User: The target is YwqN, a putative NAD(P)H-dependent, FMN-containing oxidoreductase from bacteria of the Terrabacteria group.

Its sequence: MAKNIMVVTGTVRKTGNSVMLANAFVKGARHSGNAIQKVEASNRNFSPFRDKENAWRKGKPSLIEDDFNVLAPYLHVSDVLVLASPVYFGGFSGAIKIFIDNLYAYTVEHRKRNLRFSHAILLAVARDDNPDTFVGITHEFKELCRQLGIEKMDIITVPGVHERGDIDGHEALEKARELGKTIS

The starting binder, a nanobody: QVQLVESGGGSVQAGGSLRLSCAASGRTKSIPLMAWFRQAPGKERENVAVIDTITGNTYYAESVKGRFTISRDNAKNTVYLQMNSLKPEDTAVYYCAAFEGDSDGQPDFGPYMYWGQGTQVTVSS

Where is the site?

Model: It centres on the target's helical stretch from Val70 to Val77, bordered by strands carrying Asn4 and Ala35 and a loop carrying Arg116. Nanobody numbering simply counts along the chain. Every structure and every effect on binding here is a computational prediction, not a measurement.

User: Take a mutant with glutamate in place of Asp104 and glycine in place of Pro107, both in CDR3. Asp104 has no steady contact, and Pro107 grazes the target's Lys38. Is it predicted to bind more weakly or more strongly?

Model: More strongly, the prediction says, so it becomes the parent, the best design so far. Glu104 forms a salt bridge with the target's Arg30, while Gly107 has no steady contact. Longer reach and a freer backbone could both help, but their contributions cannot be separated.

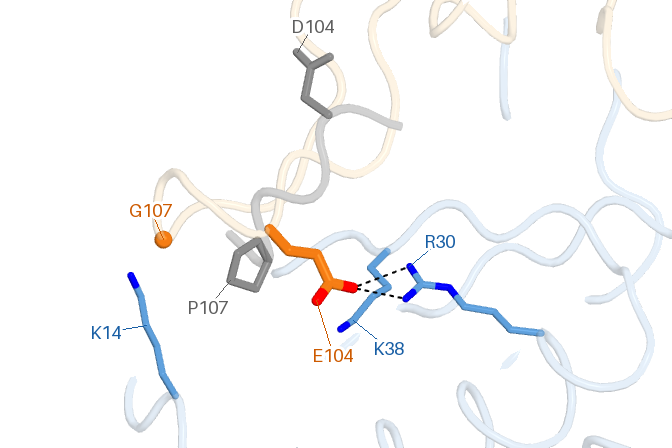
Glutamate in place of Asp104 and glycine in place of Pro107, with old side chains gray, new ones orange, and the target's Lys14, Arg30 and Lys38 blue. Each close-up shows one of several predicted models, with close polar atoms joined by dashes; only those that persist from model to model count as bonds in the text.

User: Tyr59 in CDR2 rests against the target's His76 and Asn114. Is threonine in its place tolerated without loss of predicted affinity?

Model: No, predicted affinity falls sharply, and the parent stays. The model finds no reliable placement for this mutant. Short, branched threonine probably cannot cover the surface the ring does.

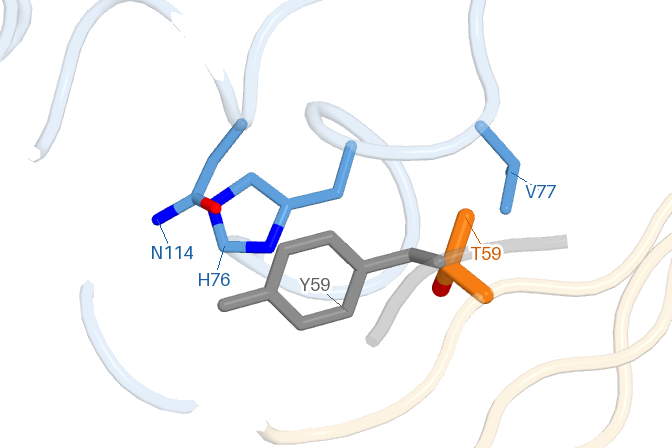
Threonine in place of Tyr59, with the target's His76, Val77 and Asn114.

User: Gly110 in CDR3 hydrogen-bonds through its backbone to the target's Arg44. Does phenylalanine in its place improve modelled binding?

Model: Yes, by prediction, and this is the new parent. The ring lies against the target's Arg44 and Asp67, plausibly adding surface that glycine cannot offer. The neighbouring Phe109 also gains a backbone pairing with the target's Lys38 and contact with Tyr74.

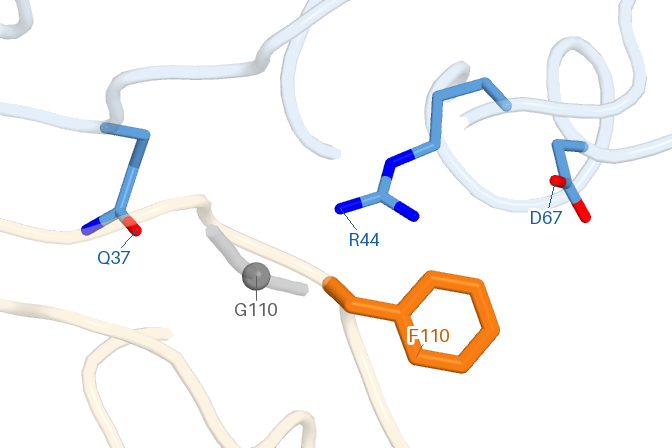
Phenylalanine in place of Gly110, with the target's Gln37, Arg44 and Asp67.

User: Thr58 in CDR2 only brushes the target's His76, Val77 and Arg116. With isoleucine in its place, is the mutant expected to bind more weakly than the parent, or more strongly?

Model: More weakly, most likely, so it is dropped. Isoleucine hardly reaches the target either. Several distant contacts come and go, and they offer no clear explanation.

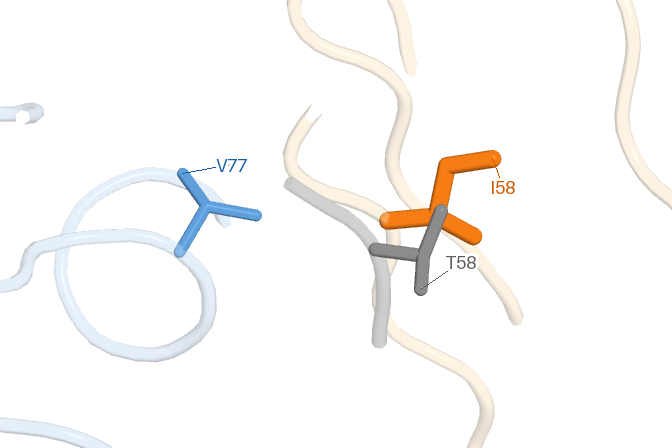
Isoleucine in place of Thr58, with the target's Val77.

User: Consider serine in place of Asn57 with methionine in place of Phe109. Asn57 hydrogen-bonds to the target's Asn4, Asp79, Arg116 and Val77 backbone. Phe109 lies against the target's Gln37, Leu71 and Tyr74, and its backbone bonds to Lys38 and Arg44. Is the pair tolerated?

Model: No, a great deal of predicted affinity is lost, and the pair is rejected. No trustworthy pose emerges. Serine may be too short to sustain the amide's network, but the methionine could share the blame.

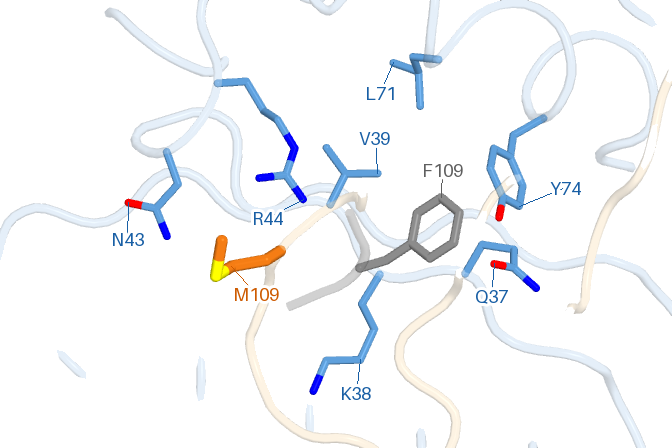
Methionine in place of Phe109, with the target's Gln37, Lys38, Leu71 and Tyr74.

User: Gly107 now just skims the target's Lys38. Does leucine in its place improve predicted binding?

Model: No, it makes modelled binding worse, so glycine stays. Leu107 pairs backbones with Lys38, but the pose shifts and the nanobody's Asp108 loses its bonds to the target's Glu40, Asn43 and Arg44. A bulky side chain here may displace the loop.

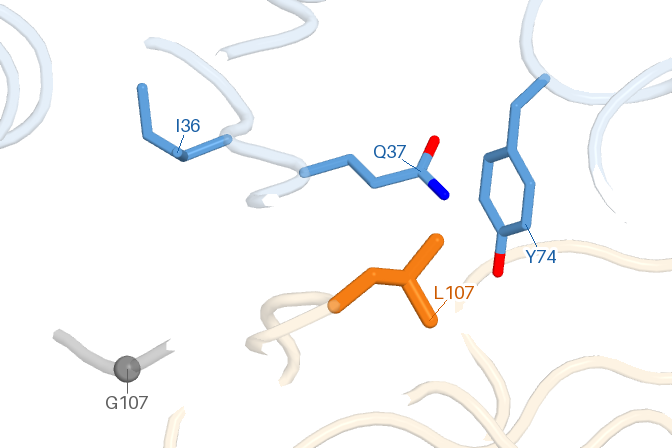
Leucine in place of Gly107, with the target's Ile36, Gln37 and Tyr74.

User: Asp52 in CDR2 touches the target's Asn4 and hydrogen-bonds to it. With serine in its place, would computed binding be weaker or stronger?

Model: Stronger, most likely, and the mutant becomes the parent. Serine keeps the hydrogen bond, although a couple of CDR3 contacts lapse. A small neutral hydroxyl may do the job without the cost of stripping water from a carboxylate.

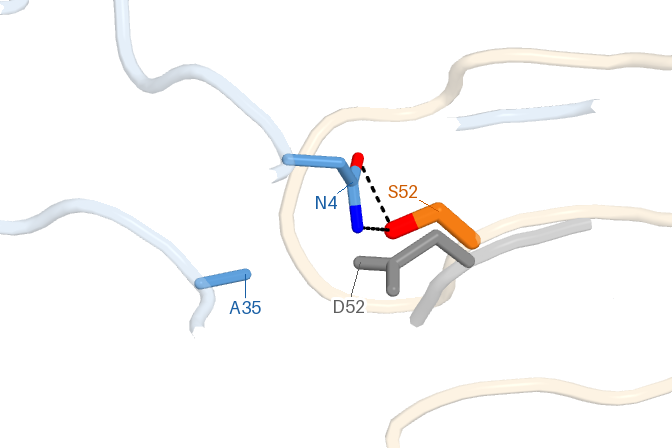
Serine in place of Asp52, with the target's Asn4 and Ala35.

User: Leu33 in CDR1 sits on the target's Pro73, Tyr74 and Val77. Is arginine in its place tolerated without loss of predicted affinity?

Model: No, computed affinity drops steeply, and leucine is kept. Arginine still touches Tyr74 and Val77 but leaves Pro73. It also bonds to the target's Asn4, while the nanobody's Asn57 loses that partner. Burying a charge on this hydrophobic patch is probably costly.

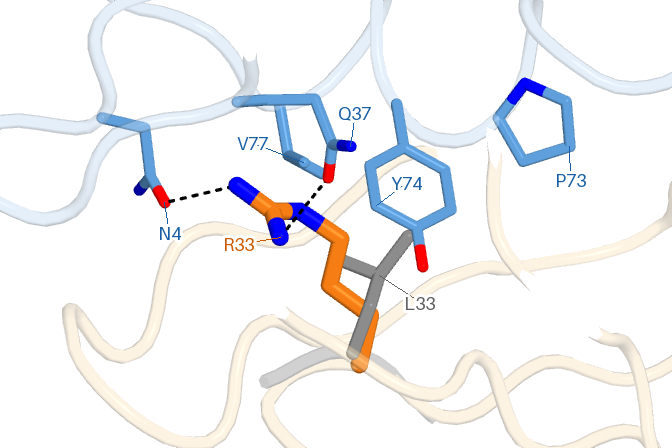
Arginine in place of Leu33, with the target's Asn4, Pro73, Tyr74 and Val77.

User: Gly101 in CDR3 makes only glancing contact with the target's Tyr74. Does threonine in its place improve modelled binding?

Model: Yes, in the prediction, and it is carried forward. Threonine itself merely grazes the target's Gln37. However, the backbone of the nanobody's Gln106 now bonds to the target's Arg30, and that of Gly107 to Gln37 and Lys38, while Asp108 lets go of Glu40 and Asn43. Threonine may restrict the loop to a shape that suits the target's strand.

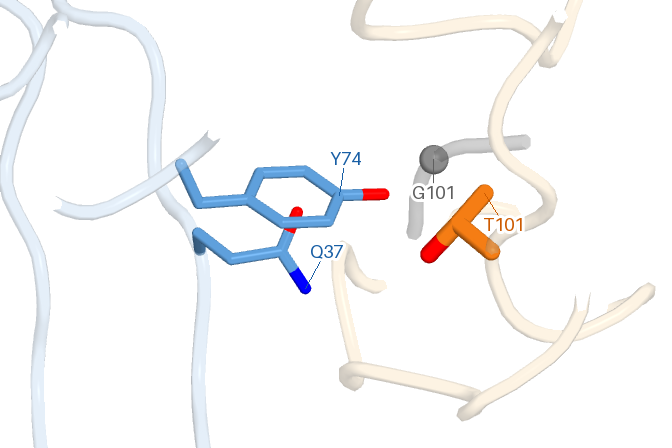
Threonine in place of Gly101, with the target's Gln37 and Tyr74.

User: Thr58 still only brushes the target's Val77 and Arg116. With arginine in its place, is the mutant predicted to bind more weakly or more strongly?

Model: Probably neither; the two are predicted to be roughly equal, so the parent stands. Arginine makes the same faint contacts, suggesting that this side chain points mostly away from the target.

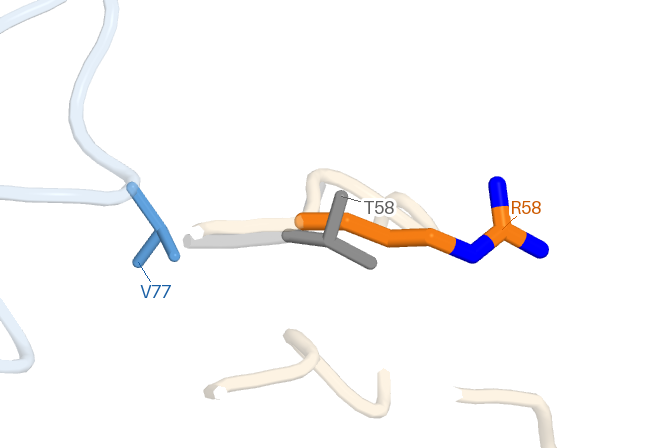
Arginine in place of Thr58, with the target's Val77.

User: What about phenylalanine in place of Val50 with tryptophan in place of Thr58? Val50, in CDR2, covers the target's Pro73 and Val77, while Thr58 remains marginal. Are they tolerated?

Model: No, predicted affinity is lost, and neither is kept. Phe50 contacts the target's Pro73 and His76 but gives up Val77, and the Trp58 backbone bonds to the target's Arg116. The ring may fit the helix less well than valine, though either substitution could be responsible.

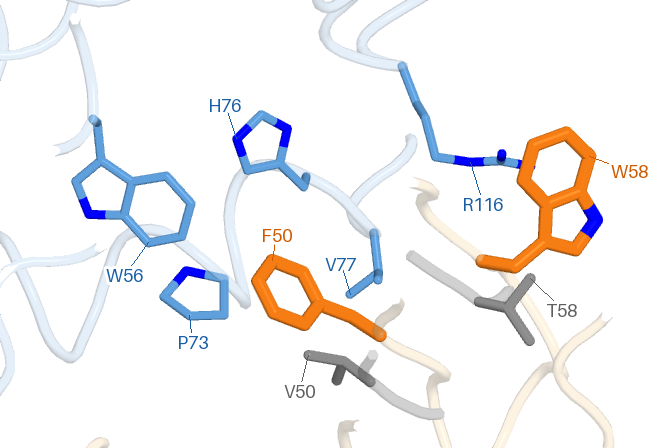
Phenylalanine in place of Val50 and tryptophan in place of Thr58, with the target's Pro73, His76, Val77 and Arg116.

User: Take asparagine in place of Tyr59 with serine in place of Gly107. Tyr59 rests on the target's His76 and Asn114, and Gly107 bonds through its backbone to the target's Gln37 and Lys38. Does the pair improve computed binding?

Model: No, it is predicted to be roughly neutral, and the parent is retained. The pose shifts, and Asn59 hydrogen-bonds to the target's Arg113 and the backbones of His76 and Asn114. Ser107 has no steady contact. Gains on one side may offset losses on the other.

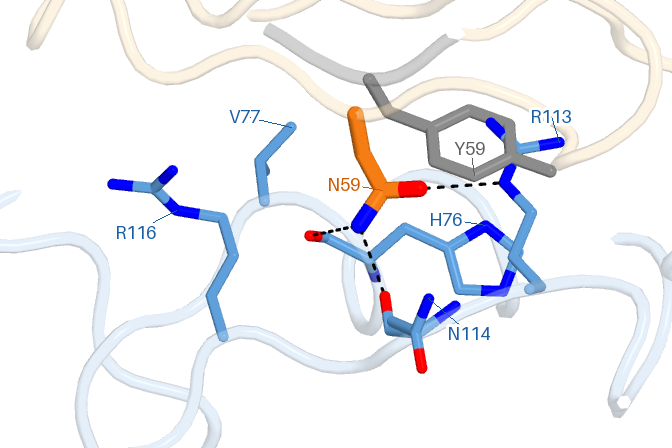
Asparagine in place of Tyr59, with the target's His76, Arg113 and Asn114.

User: With arginine in place of Tyr59, on the same His76 and Asn114 surface, would predicted binding be weaker or stronger?

Model: Much weaker, most likely, so tyrosine stays. Arginine touches His76 and bonds to the backbones of the target's Lys112 and Asn114, but the pose moves and the nanobody's Val50 leaves the target's Pro73. A positive charge may sit badly near the target's Lys112, Arg113 and Arg116.

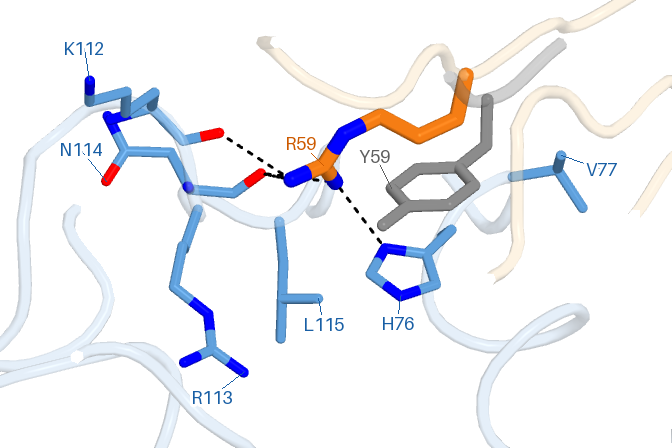
Arginine in place of Tyr59, with the target's His76, Lys112, Arg113 and Asn114.

User: Is phenylalanine in place of Tyr59 tolerated against the target's His76 and Asn114?

Model: Yes, with predicted affinity about unchanged, so the parent remains. Phenylalanine contacts both residues, which suggests that tyrosine's ring does the work and its hydroxyl is dispensable.

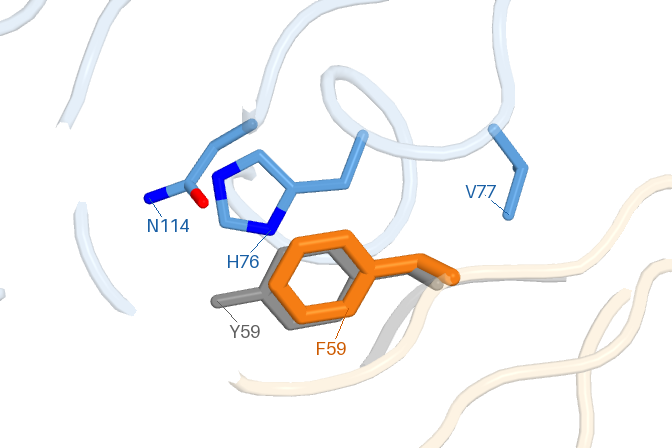
Phenylalanine in place of Tyr59, with the target's His76, Val77 and Asn114.

User: Phe109 now nestles among the target's Gln37, Val39, Arg44, Val70, Leu71 and Tyr74, with backbone bonds to Lys38 and Arg44. Does isoleucine in its place improve predicted binding?

Model: No, it is roughly neutral in the model and is not adopted. Isoleucine makes only a backbone bond to Gln37. The nanobody's Phe110 comes to rest on Val39 and Arg44, and Asp108 forms a salt bridge with the target's Arg30, perhaps compensating. A heavily engaged residue is not necessarily irreplaceable.

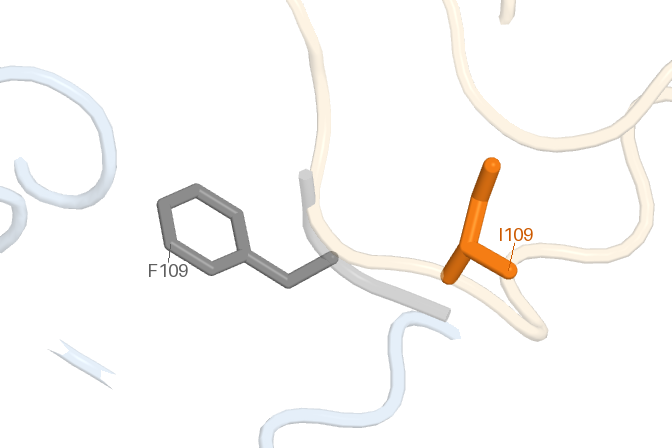
Isoleucine in place of Phe109, with no target residue near enough to draw.

User: With lysine in place of Tyr59, the ring against the target's His76 and Asn114, is the mutant expected to bind more weakly or more strongly?

Model: More weakly, according to the prediction, and the parent holds. Lysine touches His76 and bonds to the Asn114 backbone, but the nanobody's Val50 again loses the target's Pro73. As with arginine, the positive surroundings may be to blame.

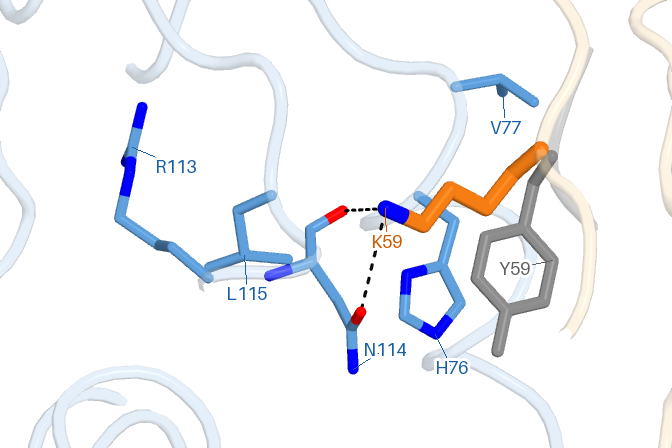
Lysine in place of Tyr59, with the target's His76, Arg113 and Asn114.

User: Which design is best overall?

Model: The one carrying Ser52, Thr101, Glu104, Gly107 and Phe110. It is predicted to bind far better than the start, with a confidently modelled interface, although Glu104 and Phe110 no longer show steady contacts.

Its sequence: QVQLVESGGGSVQAGGSLRLSCAASGRTKSIPLMAWFRQAPGKERENVAVISTITGNTYYAESVKGRFTISRDNAKNTVYLQMNSLKPEDTAVYYCAAFETDSEGQGDFFPYMYWGQGTQVTVSS

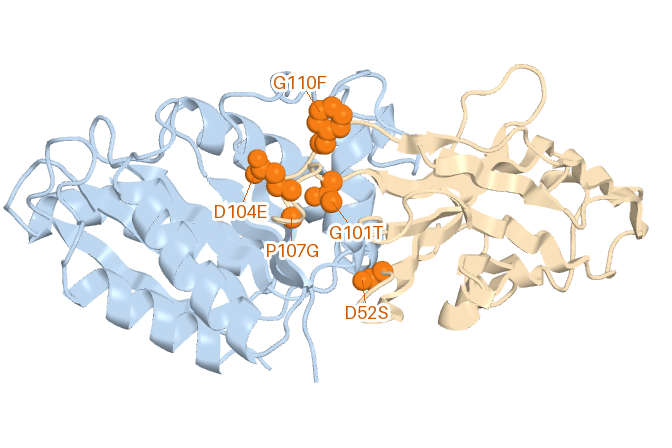
The final complex, with the target pale blue, the nanobody pale orange and side chains that differ from the start as orange spheres.

User: What does this target want from a binder?

Model: The predictions favor hydrophobic cover for the target's Val70, Pro73, Tyr74 and Val77, supplied by the nanobody's Leu33, Val50, Phe99 and Met113. In CDR2 they favor small, neutral serine at 52 facing the target's Asn4, the hydrogen-bonding amide of Asn57, and tyrosine or phenylalanine at 59 against the target's His76 and Asn114.

In CDR3 they favor threonine at 101, phenylalanine at 110 and glycine at 107, with the loop's backbone bonding to the target's Gln37 and Lys38. Position 109 accepts phenylalanine or isoleucine.

They argue against arginine at 33, a positive charge or threonine at 59, isoleucine at 58 and leucine at 107. Serine at 57 with methionine at 109, and large rings at both 50 and 58, are also disfavored, though only as pairs.